The surface this nanobody covered was a patch of beta strand flanked by helices, where hydrophobic side chains lay among acidic and basic ones. It belonged to a putative two-component response regulator from Leptospira.

Target sequence, possibly one domain of the protein: MSIQALKHVLIVEDEEDIVEILRIALAFNSSYEVSFAKTGPEGLQKAIILQPDLILLDVLMPGMNGMELIEELKIFPETKNIPVAFITSRVLKNEILEYQKRGGIGVIEKPFAPLEISEKIQTLWEDFHHQ

Starting nanobody: EVQLVESGGGLVQPGGSLTLSCAASGFTFSKYHMAWYRQAPGKKRELVAMILTSGETGYMDSVKGRFTISRDNAKNSVYLQMNSLRAEDTAVYYCAAENQPRGEEYRYWGQGTLVTVSS

The predicted pose of the binder on its target:
Amino acid sequence: MSIQALKHVLIVEDEEDIVEILRIALAFNSSYEVSFAKTGPEGLQKAIILQPDLILLDVLMPGMNGMELIEELKIFPETKNIPVAFITSRVLKNEILEYQKRGGIGVIEKPFAPLEISEKIQTLWEDFHHQ
Amino acid sequence: EVQLVESGGGLVQPGGSLTLSCAASGFTFSKYHMAWYRQAPGKKRELVAMILTSGETGYMDSVKGRFTISRDNAKNSVYLQMNSLRAEDTAVYYCAAENQPRGEEYRYWGQGTLVTVSS
Repeated sequence: MSIQALKHVLIVEDEEDIVEILRIALAFNSSYEVSFAKTGPEGLQKAIILQPDLILLDVLMPGMNGMELIEELKIFPETKNIPVAFITSRVLKNEILEYQKRGGIGVIEKPFAPLEISEKIQTLWEDFHHQ
Repeated sequence: EVQLVESGGGLVQPGGSLTLSCAASGFTFSKYHMAWYRQAPGKKRELVAMILTSGETGYMDSVKGRFTISRDNAKNSVYLQMNSLRAEDTAVYYCAAENQPRGEEYRYWGQGTLVTVSS
């Protein structure tokens, strides 16, 4: 049982400043490609079309939020098995339990250290596949 | 200044073929994912096909097996080969560049090229 390398991460995040931070940090420090979506519907479409290895969702987004998006991803055969993690400032114990109930494989707390985010993502990927 | 210039649209019968081209300038082309979107009358703009900087491709379900996206980094161009065209493919097609690199804009759009499939 071997682990495929992480090759592509889709990040769904509506906040421009956070997208810019992630884009810069990951361009420096990751071996995987990153694509972005700024809304839930765009995220769903790109997940279906691009088949990323991992999806990171902001919980709070206008319109379709991250909690709704993970439920939509479970509907489609193309995306239901793609692991999902959340990026959020909302990390109370009850909130983290809710993310787990929705099938999230982990949580990255905002604010995050830009120099550490690439490793955190890689660790989530590896932990998911070494369970 | 950034330019994305689409060409190759036109009127074609069902079952026909067209090749769309998009010539890019003003940005580091090889560092961008490239995409084709389309917008039919009365519908929202939708992603049709995307080609990543790695060369990996993805397609919307209704065009898989009929459309092929490709890129030529030496010519700063992206292409959409459209075969077995159907009336439902009638739309304005837009080339887009979606930013991966530090310090550049997230997304650039072309002005669009019209594809009409009519018997």

Nothing was measured at the bench: all structures and effects on binding were predicted by a model. Each candidate was built on the best design so far, the incumbent, and compared with it. Residues are numbered sequentially along each chain, without an antibody numbering scheme.

The first candidate carried E56->R in CDR2, replacing a glutamate that had no lasting contact with the target. The substitution was predicted to be helpful, and this design became the incumbent. The arginine formed hydrogen bonds to the backbone of target L50 and Q51, probably because its long side chain could donate to carbonyl oxygens, as glutamate could not.

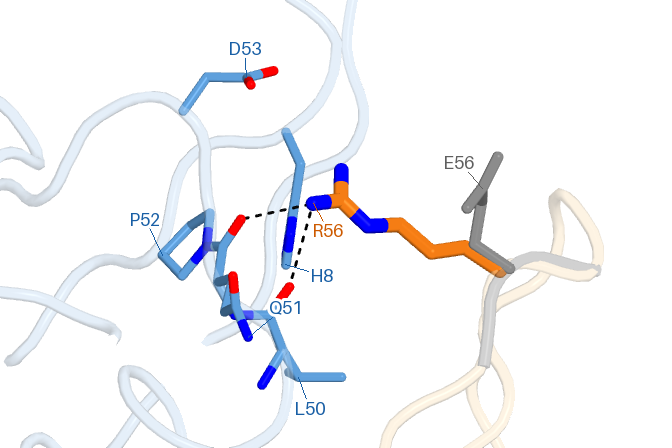
E56->R, with the old side chain in gray, the new one in orange and target residues, including H8, L50 and Q51, in blue. Here and below, any dashes link polar atoms that lie close in one sampled model; the text goes by what most predictions agree on, which may be fewer bonds.

In CDR1, H33->R replaced a histidine that rested against target E33 and S35 and hydrogen bonded to the backbone of target V34. It was predicted to be strongly harmful. The model could no longer place the nanobody reliably, which suggested that arginine was a poor fit for this close approach to the strand.

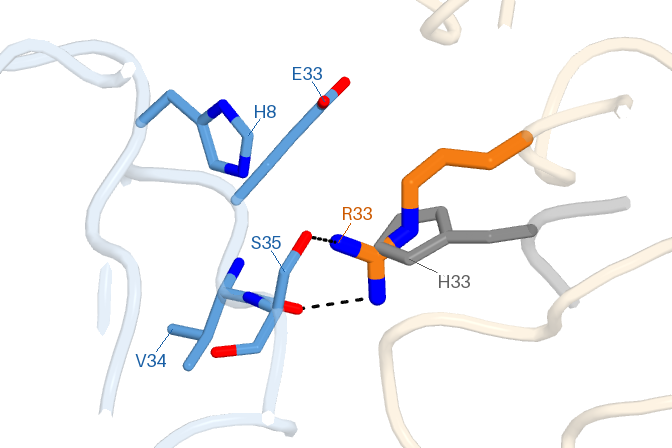
H33->R beside target H8, E33, V34 and S35.

S54->D altered a CDR2 serine that hydrogen bonded to target E33 through both backbone and side chain. The change was predicted to be harmful. Aspartate still touched that glutamate but lacked the hydrogen bonds, and neighboring binder residues L52, T53 and R56 each lost a contact, although R56 picked up target K7. Repulsion between the two carboxylates probably unsettled the loop.

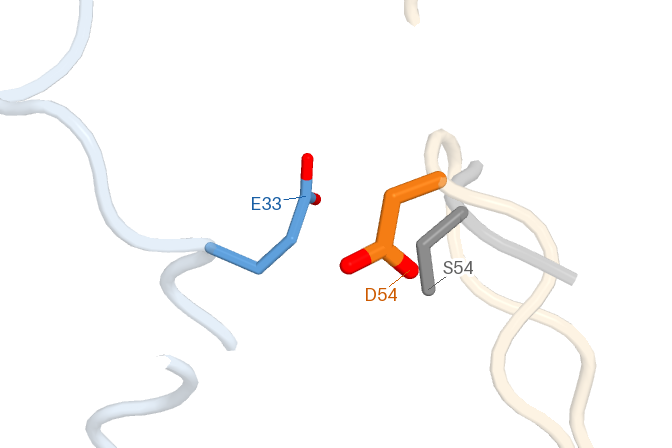
S54->D beside target E33.

The next candidate combined H33->K + P101->Q, changing the histidine on the target's strand and a CDR3 proline that lay against target R23 and A27. Together they were predicted to be very harmful, and no dependable binding arrangement emerged. Either substitution could have been responsible.

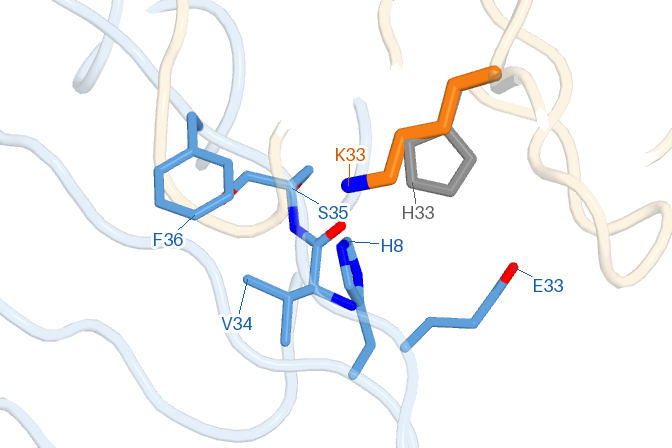
H33->K, with the variant laid onto the earlier design's pose, near target H8 and E33 through F36.

R56->D exchanged the binder arginine that reached the backbone of target L50 and Q51 for a short acidic residue. A harmful effect was predicted. Aspartate held no consistent contact, and binder T53 lost its backbone hydrogen bond to target E33. Like the original glutamate, it presumably had no donor to offer this part of the target.

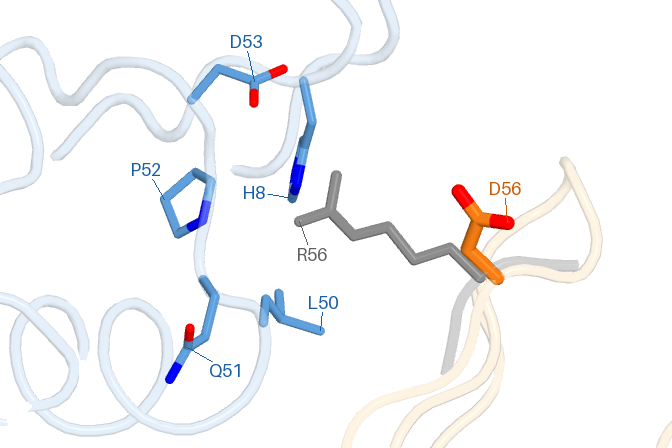
R56->D near target H8, L50, Q51, P52 and D53.

With H33->V, a small branched hydrophobe took the place of the binder histidine bonded to the backbone of target V34. This was predicted to be severely harmful, leaving the nanobody's position uncertain. Since both a longer and a shorter side chain had fared badly on their own, the site seemed to depend on histidine's particular pairing of a flat ring and a well placed polar nitrogen.

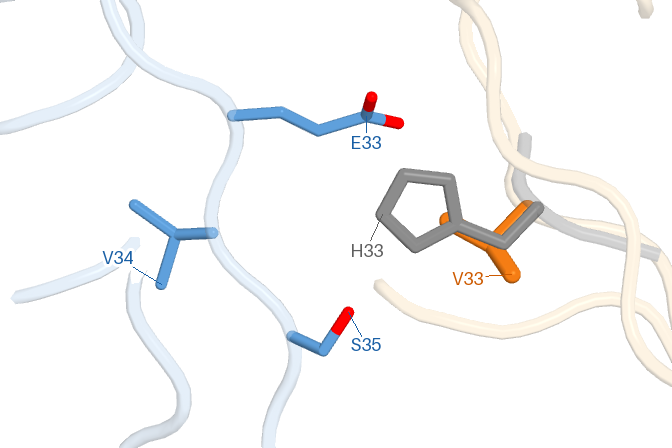
H33->V beside target E33, V34 and S35.

E104->N changed a CDR3 residue whose backbone hydrogen bonded to target R23. It was predicted to be harmless, with no clear gain, so the incumbent stayed. The asparagine only grazed target E16. The glutamate side chain had apparently contributed little, consistent with its contact having run through the main chain.

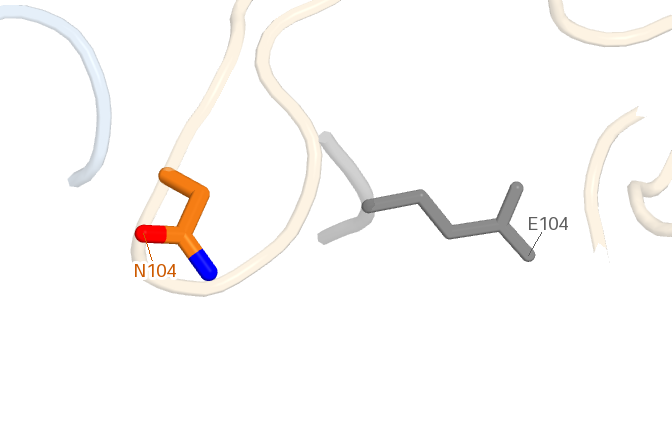
E104->N, with the old binder laid onto the new pose and no target residue near enough to draw.

Another candidate paired H33->K + Y59->M. The binder histidine sat against target E33 through S35, while the CDR2 tyrosine just brushed target I49. The pair was predicted to be highly harmful, and the model settled on no convincing complex. The earlier single substitutions made loss of the histidine the likelier cause, though the methionine was not tested alone.

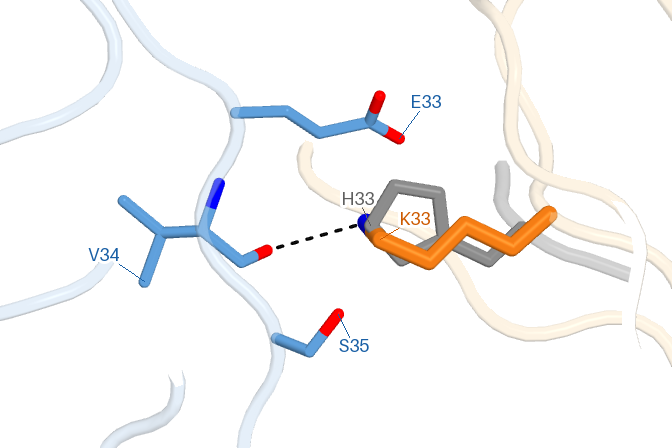
H33->K beside target E33, V34 and S35.

L52->N put an amide in place of a CDR2 leucine nestled among target H8, E33 and L50. The substitution was predicted to be strongly harmful. No trustworthy placement remained to inspect, but asparagine is smaller and more polar than leucine and probably could not supply the same nonpolar packing.

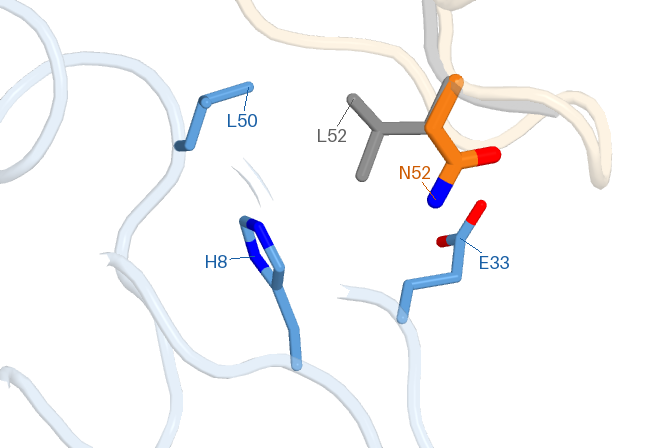
L52->N, with the variant laid onto the earlier design's pose, among target H8, E33 and L50.

In CDR3, Q100->Y replaced a glutamine that made only glancing contact with target R23 and V34 in the incumbent. Predicted to be harmless but no real improvement, it was not carried forward. The tyrosine hydrogen bonded to target R23 through its backbone, so its ring seemed to add little.

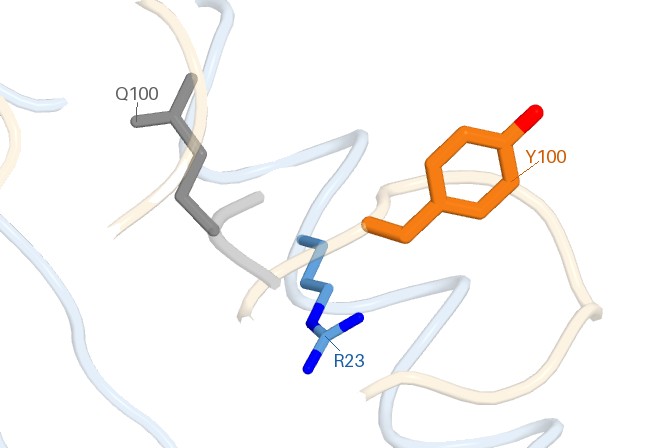
Q100->Y, with the old binder laid onto the new pose, beside target R23.

Y106->I changed a CDR3 tyrosine that leaned on target F36 and K38 and hydrogen bonded to the backbone of that phenylalanine. The predicted effect was very harmful, with no reliable docking geometry. Isoleucine has neither an aromatic ring nor a hydroxyl, and hydrophobic character alone was apparently insufficient here.

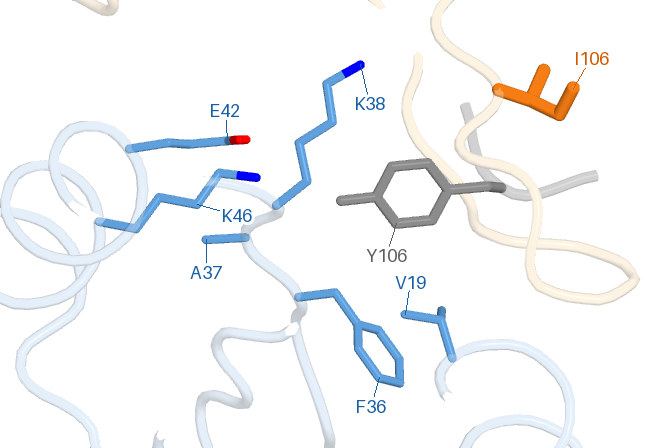
Y106->I near target residues including F36, K38, E42 and K46.

R107->D reversed a charge in CDR3, where the arginine formed a salt bridge with target E42 but also sat close to the positive target K46. This was predicted to be strongly helpful, and the candidate became the incumbent, retaining binder R56. The aspartate formed a salt bridge with target K38, and an acid plausibly suited a patch with two lysines better than a base had.

Contacts shifted elsewhere too. Binder R102 gained a hydrogen bond to the backbone of target S30, and the backbone of binder G103 gained one to target R23. Binder R56 traded its bonds to target L50 and Q51 for one to target H8, while binder Y106 no longer rested on target K38.

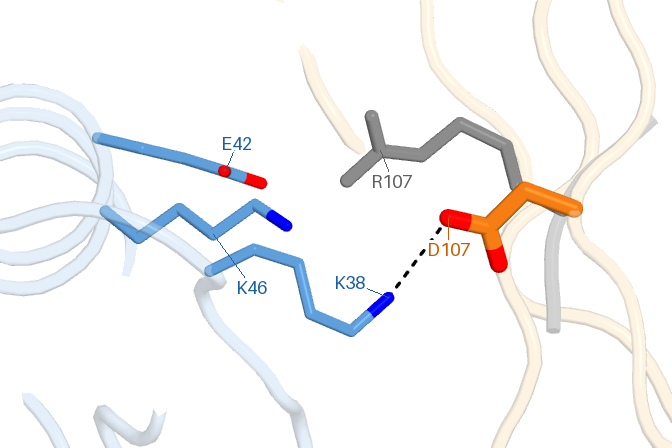
R107->D among target K38, E42 and K46.

P101->L replaced the CDR3 proline, which in this incumbent was tucked against target R23, L26, A27, V34 and F36. It was predicted to be severely harmful. Leucine merely skimmed target E20 and R23, and binder L47, R56 and N99 each lost a contact. Proline's compact ring and restricted backbone probably seated the loop between helix and strand in a way leucine could not.

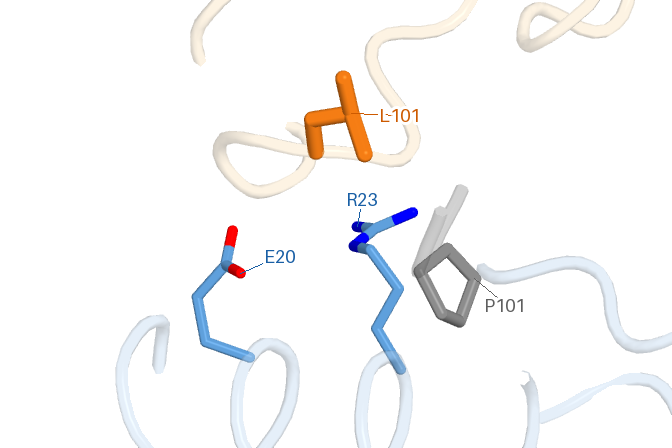
P101->L, with the old binder laid onto the new pose, near target E20 and R23.

L52->Y + R102->N altered two binder loops at once. The leucine lay among target H8, E33 and L50, and the arginine touched target A27 while bonding to the backbone of target S30. The combination was predicted to be highly harmful, and the binding mode became uncertain. Tyrosine may have crowded a site that had already been sensitive to change, but the two effects could not be separated.

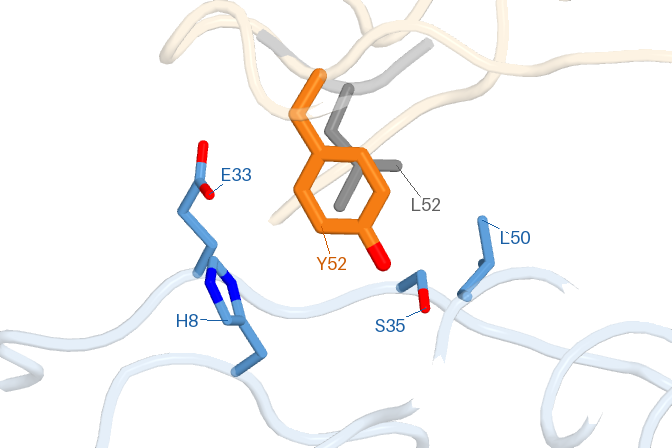
L52->Y among target H8, E33, S35 and L50.

Within CDR3, N99->L + R102->G replaced an asparagine lying against target R23 and the arginine that contacted target A27 and S30. The pair was predicted to be helpful and joined the incumbent. Leucine settled against target F36, glycine made only light contact with target R23 and A27, and binder P101 lost its contact with that alanine. Nonpolar packing on the phenylalanine or extra backbone freedom from glycine could have explained the gain, but neither substitution was tested alone.

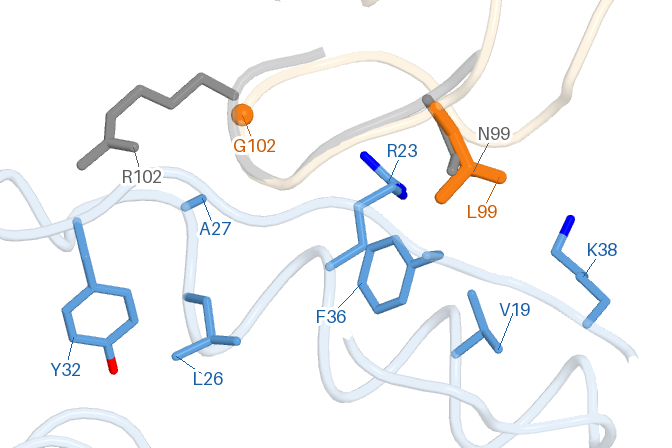
N99->L + R102->G near target residues including R23, L26, A27 and F36.

That candidate was the best overall. It carried E56->R + N99->L + R102->G + D107 in place of R107, had a confidently modelled interface and was predicted to be far better than the starting nanobody.

Final nanobody: EVQLVESGGGLVQPGGSLTLSCAASGFTFSKYHMAWYRQAPGKKRELVAMILTSGRTGYMDSVKGRFTISRDNAKNSVYLQMNSLRAEDTAVYYCAAELQPGGEEYDYWGQGTLVTVSS

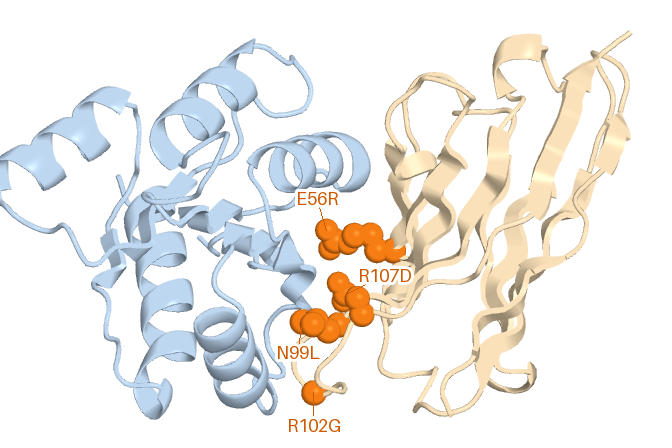
The whole final complex, with the target in pale blue, the binder in pale orange and side chains that differ from the start as orange spheres.

Along the target's strands, the predictions favored histidine at binder position 33 to meet the backbone of target V34, leucine at 52 for nonpolar packing, and the small hydroxyl side chains of binder T53 and S54 to hydrogen bond with target E33. Arginine was preferred to either acid at binder position 56. In CDR3, they favored proline at 101 between helix and strand, aspartate at 107 facing target K38, and leucine at 99 against target F36 in combination with glycine at 102. Binder Y106 was strongly preferred to isoleucine when tested, although it was not among the final design's main contacts.

Binder positions 100 and 104 each tolerated the one alternative tried. The changes to avoid, by these predictions, were acids at binder positions 54 and 56, arginine at 107 beside target K46, and substitutions that disturbed the close fit of binder H33, L52 or P101.